Researcher: The target is a nucleotidyltransferase domain-containing protein from Actinomycetota, possibly just one domain: MSAPPTPAEVVARRLTERAQLLEEAKAFALGLDPGLEVRWVCVFGSVARGDFNAYSDIDVLVVAEGFPQRYQDRLEALGWPTPGRVEPVAWTSMEYRSRLQRQDAIALEALESGVCLVGEPPAGAS

The starting binder is an antibody Fv: VH: QVQLQQSGPELVRPGVSVKISCKGSGYTFTDYFMHWVKQSHAESLEWIGVISPKSGLINYNQKFKDKATMTVDISSSTAYLELARLTSEDSAIYYCAREDDEGRAFDYWGQGTLVTVSS VL: DIVMTQTPKFLLVSAGDKVTITCKASQSDVKYLTWYQQKPGQSPKLLIYYISNRYAGVPDRFTGSGYGTDFTFTISTVQAEDLAVYFCQQSNATSRTFGGGTKVEIK

The two are predicted to dock like this:
Amino acid sequence: MSAPPTPAEVVARRLTERAQLLEEAKAFALGLDPGLEVRWVCVFGSVARGDFNAYSDIDVLVVAEGFPQRYQDRLEALGWPTPGRVEPVAWTSMEYRSRLQRQDAIALEALESGVCLVGEPPAGAS
Amino acid sequence: QVQLQQSGPELVRPGVSVKISCKGSGYTFTDYFMHWVKQSHAESLEWIGVISPKSGLINYNQKFKDKATMTVDISSSTAYLELARLTSEDSAIYYCAREDDEGRAFDYWGQGTLVTVSS
Amino acid sequence: DIVMTQTPKFLLVSAGDKVTITCKASQSDVKYLTWYQQKPGQSPKLLIYYISNRYAGVPDRFTGSGYGTDFTFTISTVQAEDLAVYFCQQSNATSRTFGGGTKVEIK
Repeated sequence: MSAPPTPAEVVARRLTERAQLLEEAKAFALGLDPGLEVRWVCVFGSVARGDFNAYSDIDVLVVAEGFPQRYQDRLEALGWPTPGRVEPVAWTSMEYRSRLQRQDAIALEALESGVCLVGEPPAGAS
Repeated sequence: QVQLQQSGPELVRPGVSVKISCKGSGYTFTDYFMHWVKQSHAESLEWIGVISPKSGLINYNQKFKDKATMTVDISSSTAYLELARLTSEDSAIYYCAREDDEGRAFDYWGQGTLVTVSS
Repeated sequence: DIVMTQTPKFLLVSAGDKVTITCKASQSDVKYLTWYQQKPGQSPKLLIYYISNRYAGVPDRFTGSGYGTDFTFTISTVQAEDLAVYFCQQSNATSRTFGGGTKVEIK
């Protein structure tokens, strides 16, 4: 039985845990089918913010041009049910831009404070 | 019109199994995940699980993993829920529900199937 | 698993009153929060998804808001046909969890 961790030990453990979760998200992103034509993959939510807990999912926005029209087909193309804790959100570039224009909370959080894994946010078109 | 039509009420004895059907019409059955939900008493909705009719992949709520079996028959656009070894705790209304394309919400629900387990 | 704590359990109101219902999640990652209405003898019906988006045909008096763990559903001017039980639901790719429901009655 070890002594309780110090505050410094707690912070270091939290940073290590966050890095492990980000590596899981990165592995997911790098494993995506090239046929999807992925433009941007970004971690958002509590893992990106650092306020996750032991049960938190890893929220991952995937913006890709090659997604099927039906959302359920997109999830299956991403490997649903995904192993581990990855929770994907699957949008086309047009859908991302439309949601950003409407000030969608996920789109704003991903853009403003997300951790980019692949690519970059699609440029706004008007 | 999207419609989910469930089989009729079941009055059964403890220990037997029951199989509930849910026929989808007015949409492409394989395009949408199908869920099952238990309503015990007026205030208790519990998610049982989800099945993809296209791929056959299933995810159960762990609470129901040994109680419920979900299947589909694509040729008849019908989802099934089988409940095994019924007890009085299984008496409830059971709903099928279709997952919405954008929101991870249930946009259409069946009318419900009342299962009554009586000794 | 995420627990959704819904309050109040019961409201008795007059037509024209504002109704406020709260759901609190046991963890801060709830992004997919949905509100359903279940009228007597009927199946639940979708009102609001993604925290604040009204489903097609849902009147403007129904609104949702929230962030993190605290989510609010409001009926701005309640009408007699709004008598129902209201449920919140969180969802993610693999699971769904419902709140305990709020019965709204109109006097």

How does it sit?

Modeller: All structures and binding effects here are computed, not measured. Numbering runs sequentially along each chain. Binder residues are marked heavy or light; the rest are the target's.

Heavy Phe33 rests against Gln72, Glu76 and Trp80, with heavy Val50 and heavy Leu57 also on Trp80. Salt bridges join heavy Lys54 to Asp73 and heavy Arg104 to Glu87. Light Asp29 engages Ser46 and Arg49, while light Lys31 lies against Phe44 and Ile106.

Researcher: If you tried light p.Asp29Asn with light p.Ala93Val, what would you anticipate for binding?

Modeller: A large predicted decline. Light Asp29 hydrogen-bonds to Ser46 and Ser56 and forms a salt bridge with Arg49, which neutral asparagine cannot keep. Valine may also crowd light Ala93's backbone bonds to Trp80 and Glu87. No reliable pose emerges, and neither mutation can be singled out.

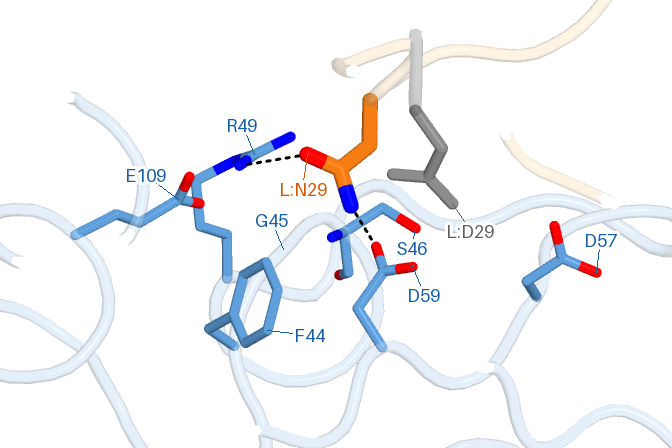
Light p.Asp29Asn, with the old side chain gray, the new orange, and target residues including Ser46 and Arg49 blue. Only one of the repeated predictions is pictured each time, with dashes for its possible hydrogen bonds; the discussion ignores those that don't recur across predictions.

Researcher: With heavy p.Tyr32Gln and light p.Ser28Gly, does the binder become less sticky?

Modeller: Yes, less sticky in the prediction. Glutamine removes the ring heavy Tyr32 lays against Arg70, and glycine may loosen the light loop near Arg49. Both explanations are tentative, since the variant's placement is uncertain.

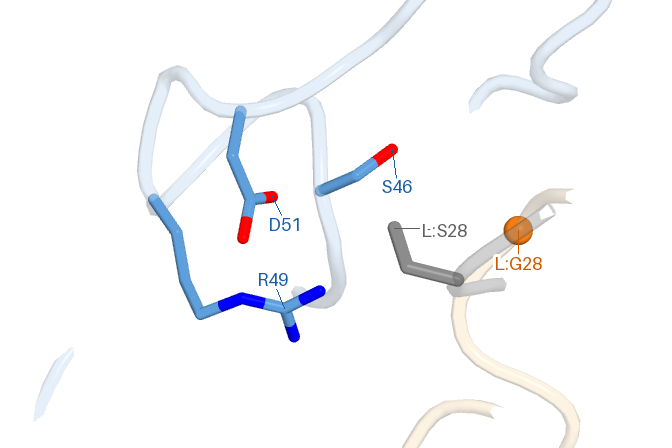
Light p.Ser28Gly with target Ser46, Arg49 and Asp51.

Researcher: Consider heavy p.Glu99Gly with light p.Ala93Ser. Does the pair raise, lower or preserve binding?

Modeller: It raises predicted binding and becomes the reference, the design that later mutations build on. Both positions lose backbone hydrogen bonds, heavy 99 to Gln72 and light 93 to Trp80 and Glu87. But the binder shifts, bringing heavy Phe33 onto Leu75 and Pro81, and heavy Val50 onto Pro81. That nonpolar contact may outweigh the losses.

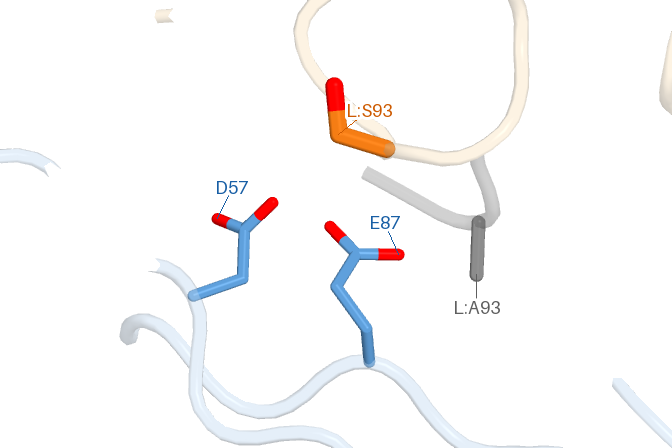
Light p.Ala93Ser with target Asp57 and Glu87.

Researcher: What would you anticipate from light p.Ser93Gly with light p.Thr94Asp?

Modeller: A steep predicted decline, with no dependable pose. Light Ser93 contributes little contact, but light Thr94 hydrogen-bonds to Trp80 and Glu87 and leans on Trp80. An aspartate there would probably repel Glu87.

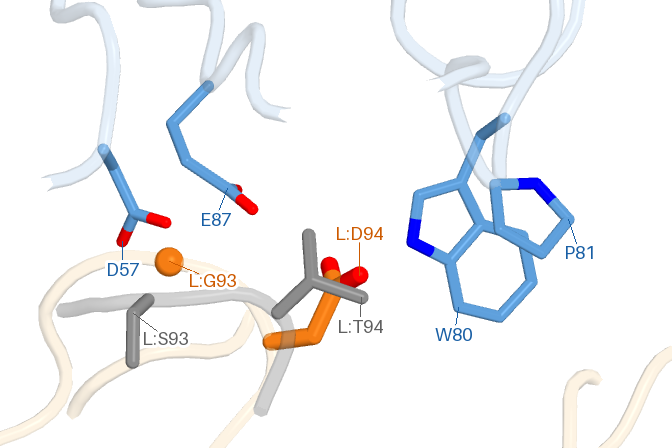
Light p.Ser93Gly and light p.Thr94Asp with target Asp57, Trp80 and Glu87.

Researcher: Do heavy p.Tyr32His and light p.Ser93Val make it less sticky?

Modeller: Yes, modelled binding weakens. Heavy 32 only grazes the target either way. Light Val93 gains contact with Glu87, but neighbouring light Thr94 loses its hold on Trp80 and its backbone bond to Glu87, suggesting that the branched side chain disturbs the loop.

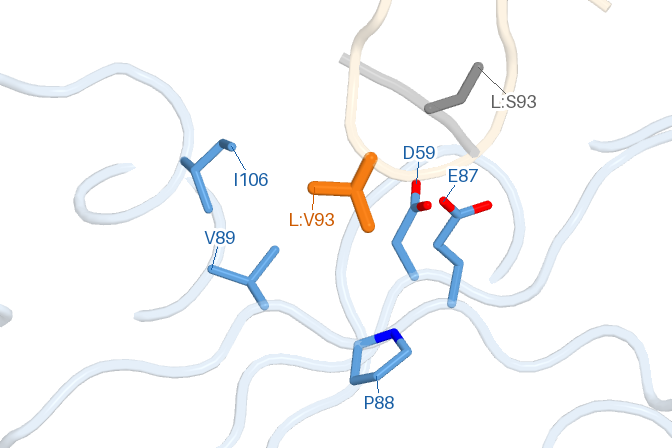
Light p.Ser93Val with target Asp59, Glu87 and Pro88.

Researcher: Consider heavy p.Ile58Trp with heavy p.Glu102Trp. Is binding raised, lowered or preserved?

Modeller: Lowered, by prediction. Like the residues they replace, both tryptophans only skim the target, near Pro81 and Tyr71 respectively. Some contacts appear elsewhere, but Trp80 loses its packing with heavy Val50 and its hydrogen bond with light Thr94, which may cost more.

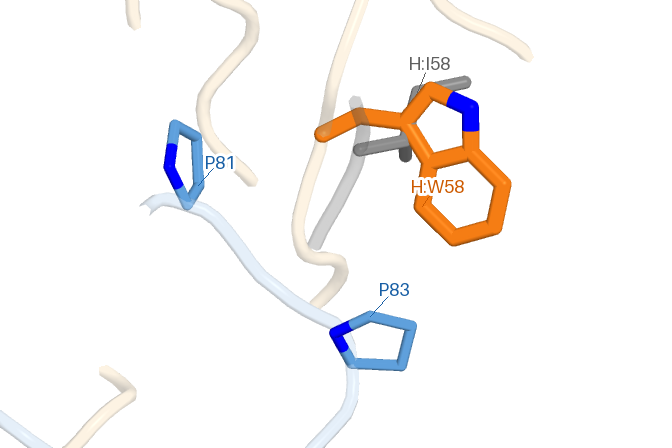
Heavy p.Ile58Trp with target Pro81 and Pro83.

Researcher: If you tried heavy p.Ile58Gly with heavy p.Asp100Pro, what would you expect?

Modeller: A large computed decline, without a trustworthy pose. Both original residues hardly meet the target, so contacts don't explain it. Glycine's flexibility or proline's rigidity might reshape the loops.

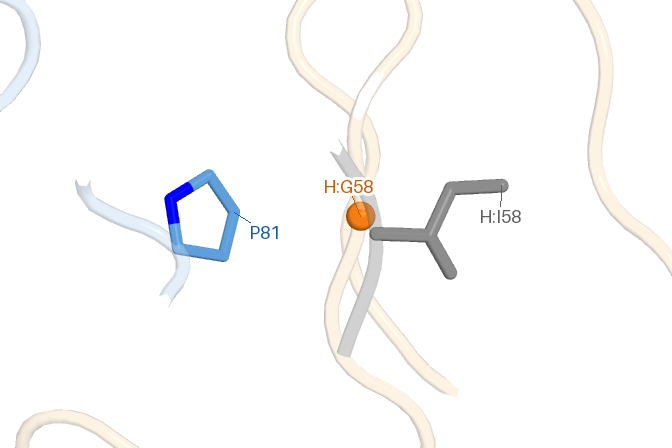
Heavy p.Ile58Gly with target Pro81.

Researcher: Is the binder less sticky with heavy p.Leu57Trp and light p.Ser93Pro?

Modeller: Yes, it is predicted to be far less sticky, and its placement is unresolved. Tryptophan may not fit where heavy Leu57 meets Gly79 and Pro81, and proline may distort the backbone beside light Thr94.

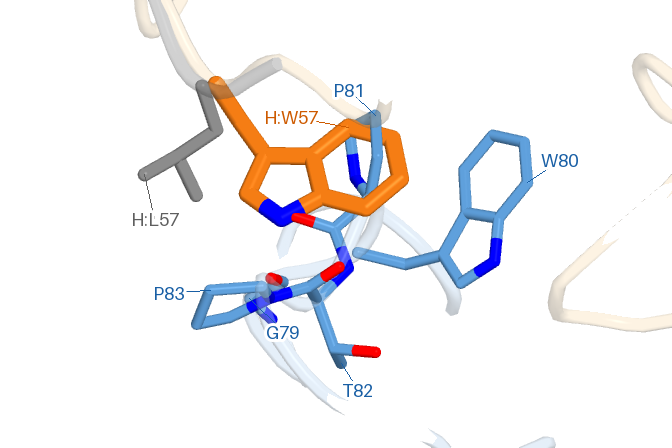
Heavy p.Leu57Trp with target Gly79, Trp80 and Pro81.

Researcher: Take heavy p.Phe33Met with heavy p.Ile58Thr. Does that raise, lower or preserve binding?

Modeller: It roughly preserves predicted binding, so the reference stays. Methionine keeps Gln72 and Trp80 but gives up Leu75, Glu76 and Pro81, while heavy 58 remains peripheral. The binder shifts, and heavy Ser55 and heavy Leu57 pick up Glu76, perhaps compensating.

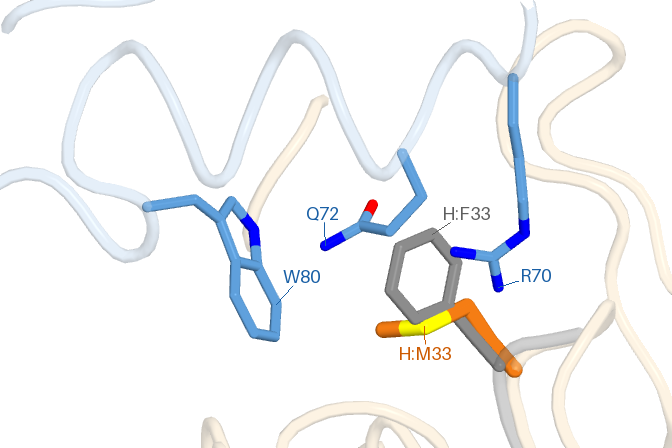
Heavy p.Phe33Met with target Arg70, Gln72 and Trp80.

Researcher: What would you anticipate from heavy p.Leu57Gly with light p.Arg96Leu?

Modeller: A predicted decline. Glycine gives up leucine's packing against Gly79 and Pro81, and light 96 loses its faint touch on Trp80. In the shifted pose, heavy Phe33 and heavy Val50 also leave Pro81. A new salt bridge from heavy Asp31 to Arg70 apparently cannot make up for this.

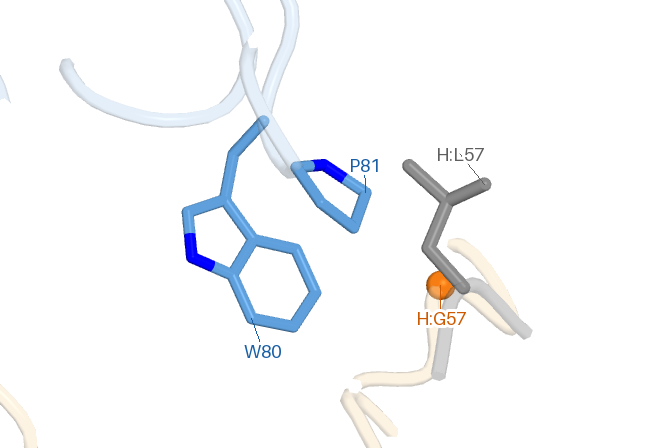
Heavy p.Leu57Gly with target Trp80 and Pro81.

Researcher: With heavy p.Ser55Glu and heavy p.Ile58Pro, does it become less sticky?

Modeller: Yes, much less, according to the prediction, and no convincing pose emerges. Heavy Ser55 sits by Glu76, so glutamate could bring like charges together, while proline could strain the same loop.

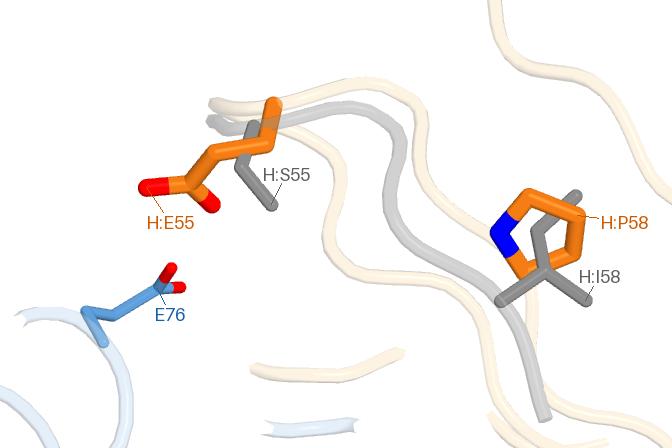
Heavy p.Ser55Glu and heavy p.Ile58Pro with target Glu76.

Researcher: Consider heavy p.Tyr32Gln with heavy p.Val50Leu. Does binding rise, fall or hold?

Modeller: Modelled binding falls. Heavy 32 stays marginal, and heavy Leu50 keeps Trp80 but loses Pro81. The binder moves, gaining bonds to Arg70 while heavy Phe33 leaves Glu76 and Pro81. The longer leucine may fit this patch less snugly.

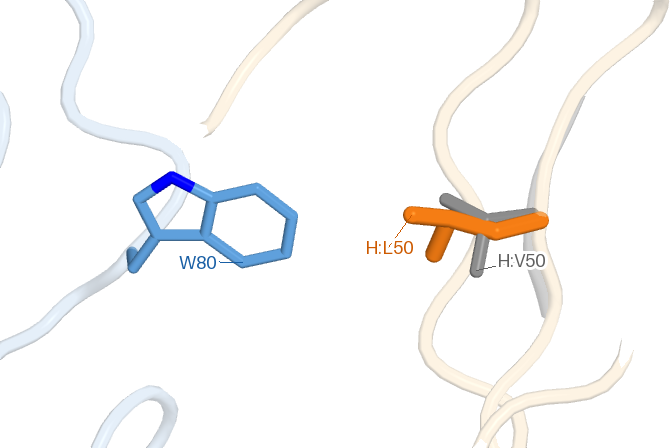
Heavy p.Val50Leu with target Trp80.

Researcher: If you tried heavy p.Phe33Leu with light p.Asn92Asp, what would you anticipate?

Modeller: A sharp predicted decline. Heavy Phe33 spans Gln72, Leu75, Glu76, Trp80 and Pro81, which leucine may cover poorly, and light Asp92 adds negative charge near Glu87. The pose is unreliable, and this trial cannot separate the two effects.

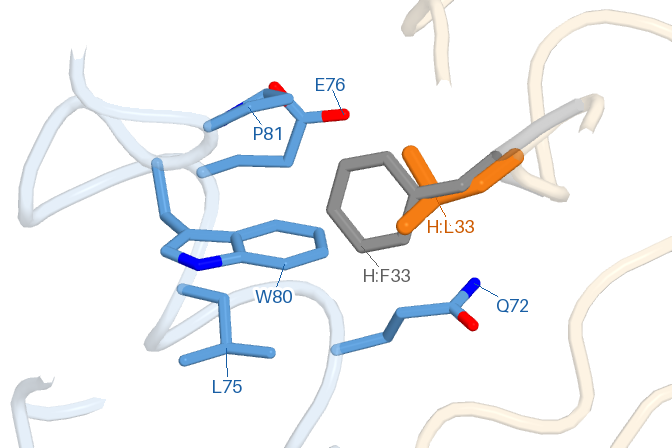
Heavy p.Phe33Leu with target Gln72, Leu75 and Trp80.

Researcher: Do light p.Lys31Tyr and light p.Asn92Asp make it less sticky?

Modeller: No, it is predicted to become stickier, and both mutations enter the reference. Light Lys31 only brushes Ile106 in the previous reference. Tyrosine lies against Phe44, Ile106 and Glu109 and hydrogen-bonds to Arg49 and Glu109, so its ring and hydroxyl seem to suit this mixed surface. Light Asp92 stays at the fringe. The contacts point to tyrosine, though no trial isolates it.

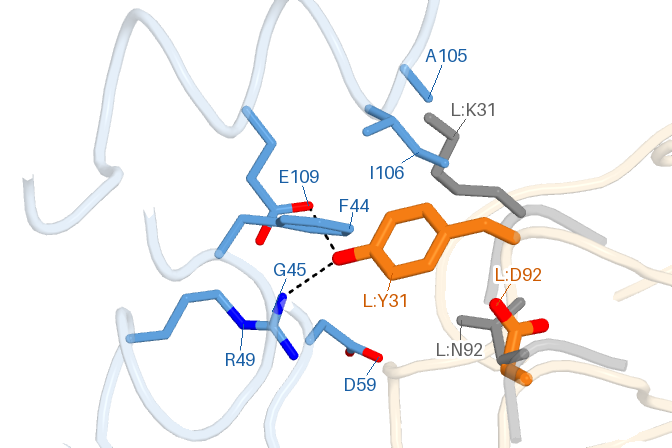
Light p.Lys31Tyr and light p.Asn92Asp with target Phe44, Arg49, Ile106 and Glu109.

Researcher: Consider heavy p.Ser55Lys with light p.Asp29Ile. Does the pair raise, lower or preserve binding?

Modeller: It greatly lowers predicted binding. Heavy Lys55 gains contact with Glu76, but isoleucine forfeits light Asp29's hydrogen bonds to Ser46 and salt bridge with Arg49. Light Ser28 also loses its backbone bond to Arg49. Breaking that polar network is the likelier cause.

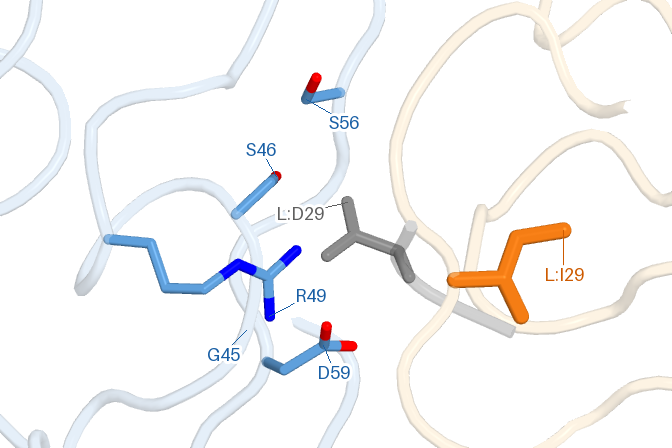
Light p.Asp29Ile with target Ser46, Arg49 and Asp59.

Researcher: Which design is best overall?

Modeller: The one carrying heavy p.Glu99Gly, light p.Ala93Ser, light p.Lys31Tyr and light p.Asn92Asp. It is predicted to bind far better than the start, with moderate confidence in its interface: VH: QVQLQQSGPELVRPGVSVKISCKGSGYTFTDYFMHWVKQSHAESLEWIGVISPKSGLINYNQKFKDKATMTVDISSSTAYLELARLTSEDSAIYYCARGDDEGRAFDYWGQGTLVTVSS VL: DIVMTQTPKFLLVSAGDKVTITCKASQSDVYYLTWYQQKPGQSPKLLIYYISNRYAGVPDRFTGSGYGTDFTFTISTVQAEDLAVYFCQQSDSTSRTFGGGTKVEIK

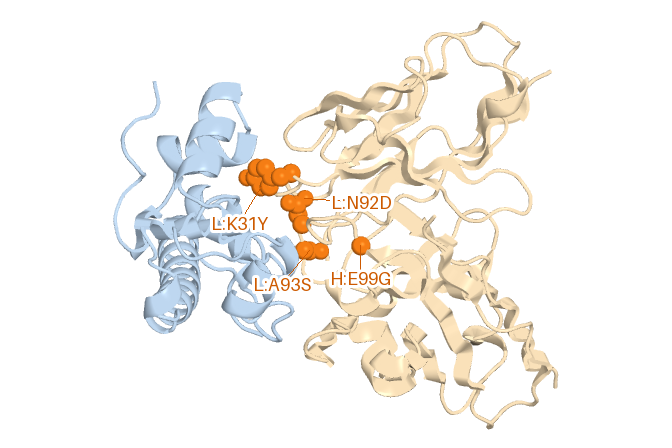
The final complex, with the target pale blue, the binder pale orange and the changed side chains as orange spheres.

Researcher: What does this target want from a binder?

Modeller: Mutations come in pairs here, so individual preferences are inferences. The predictions favor aspartate at light 29 for Ser46 and Arg49, and tyrosine at light 31 for Phe44, Ile106 and Glu109. Around Trp80 and Pro81 they favor fitted nonpolar side chains: phenylalanine or possibly methionine at heavy 33, valine at heavy 50 and leucine at heavy 57. The best design also keeps positive charges at heavy 54 and heavy 104, facing Asp73 and Glu87, and a neutral, polar threonine at light 94.

They disfavor removing light 29's charge, placing acids at heavy 55 or light 94, and putting proline or bulky tryptophan at the loop positions tried.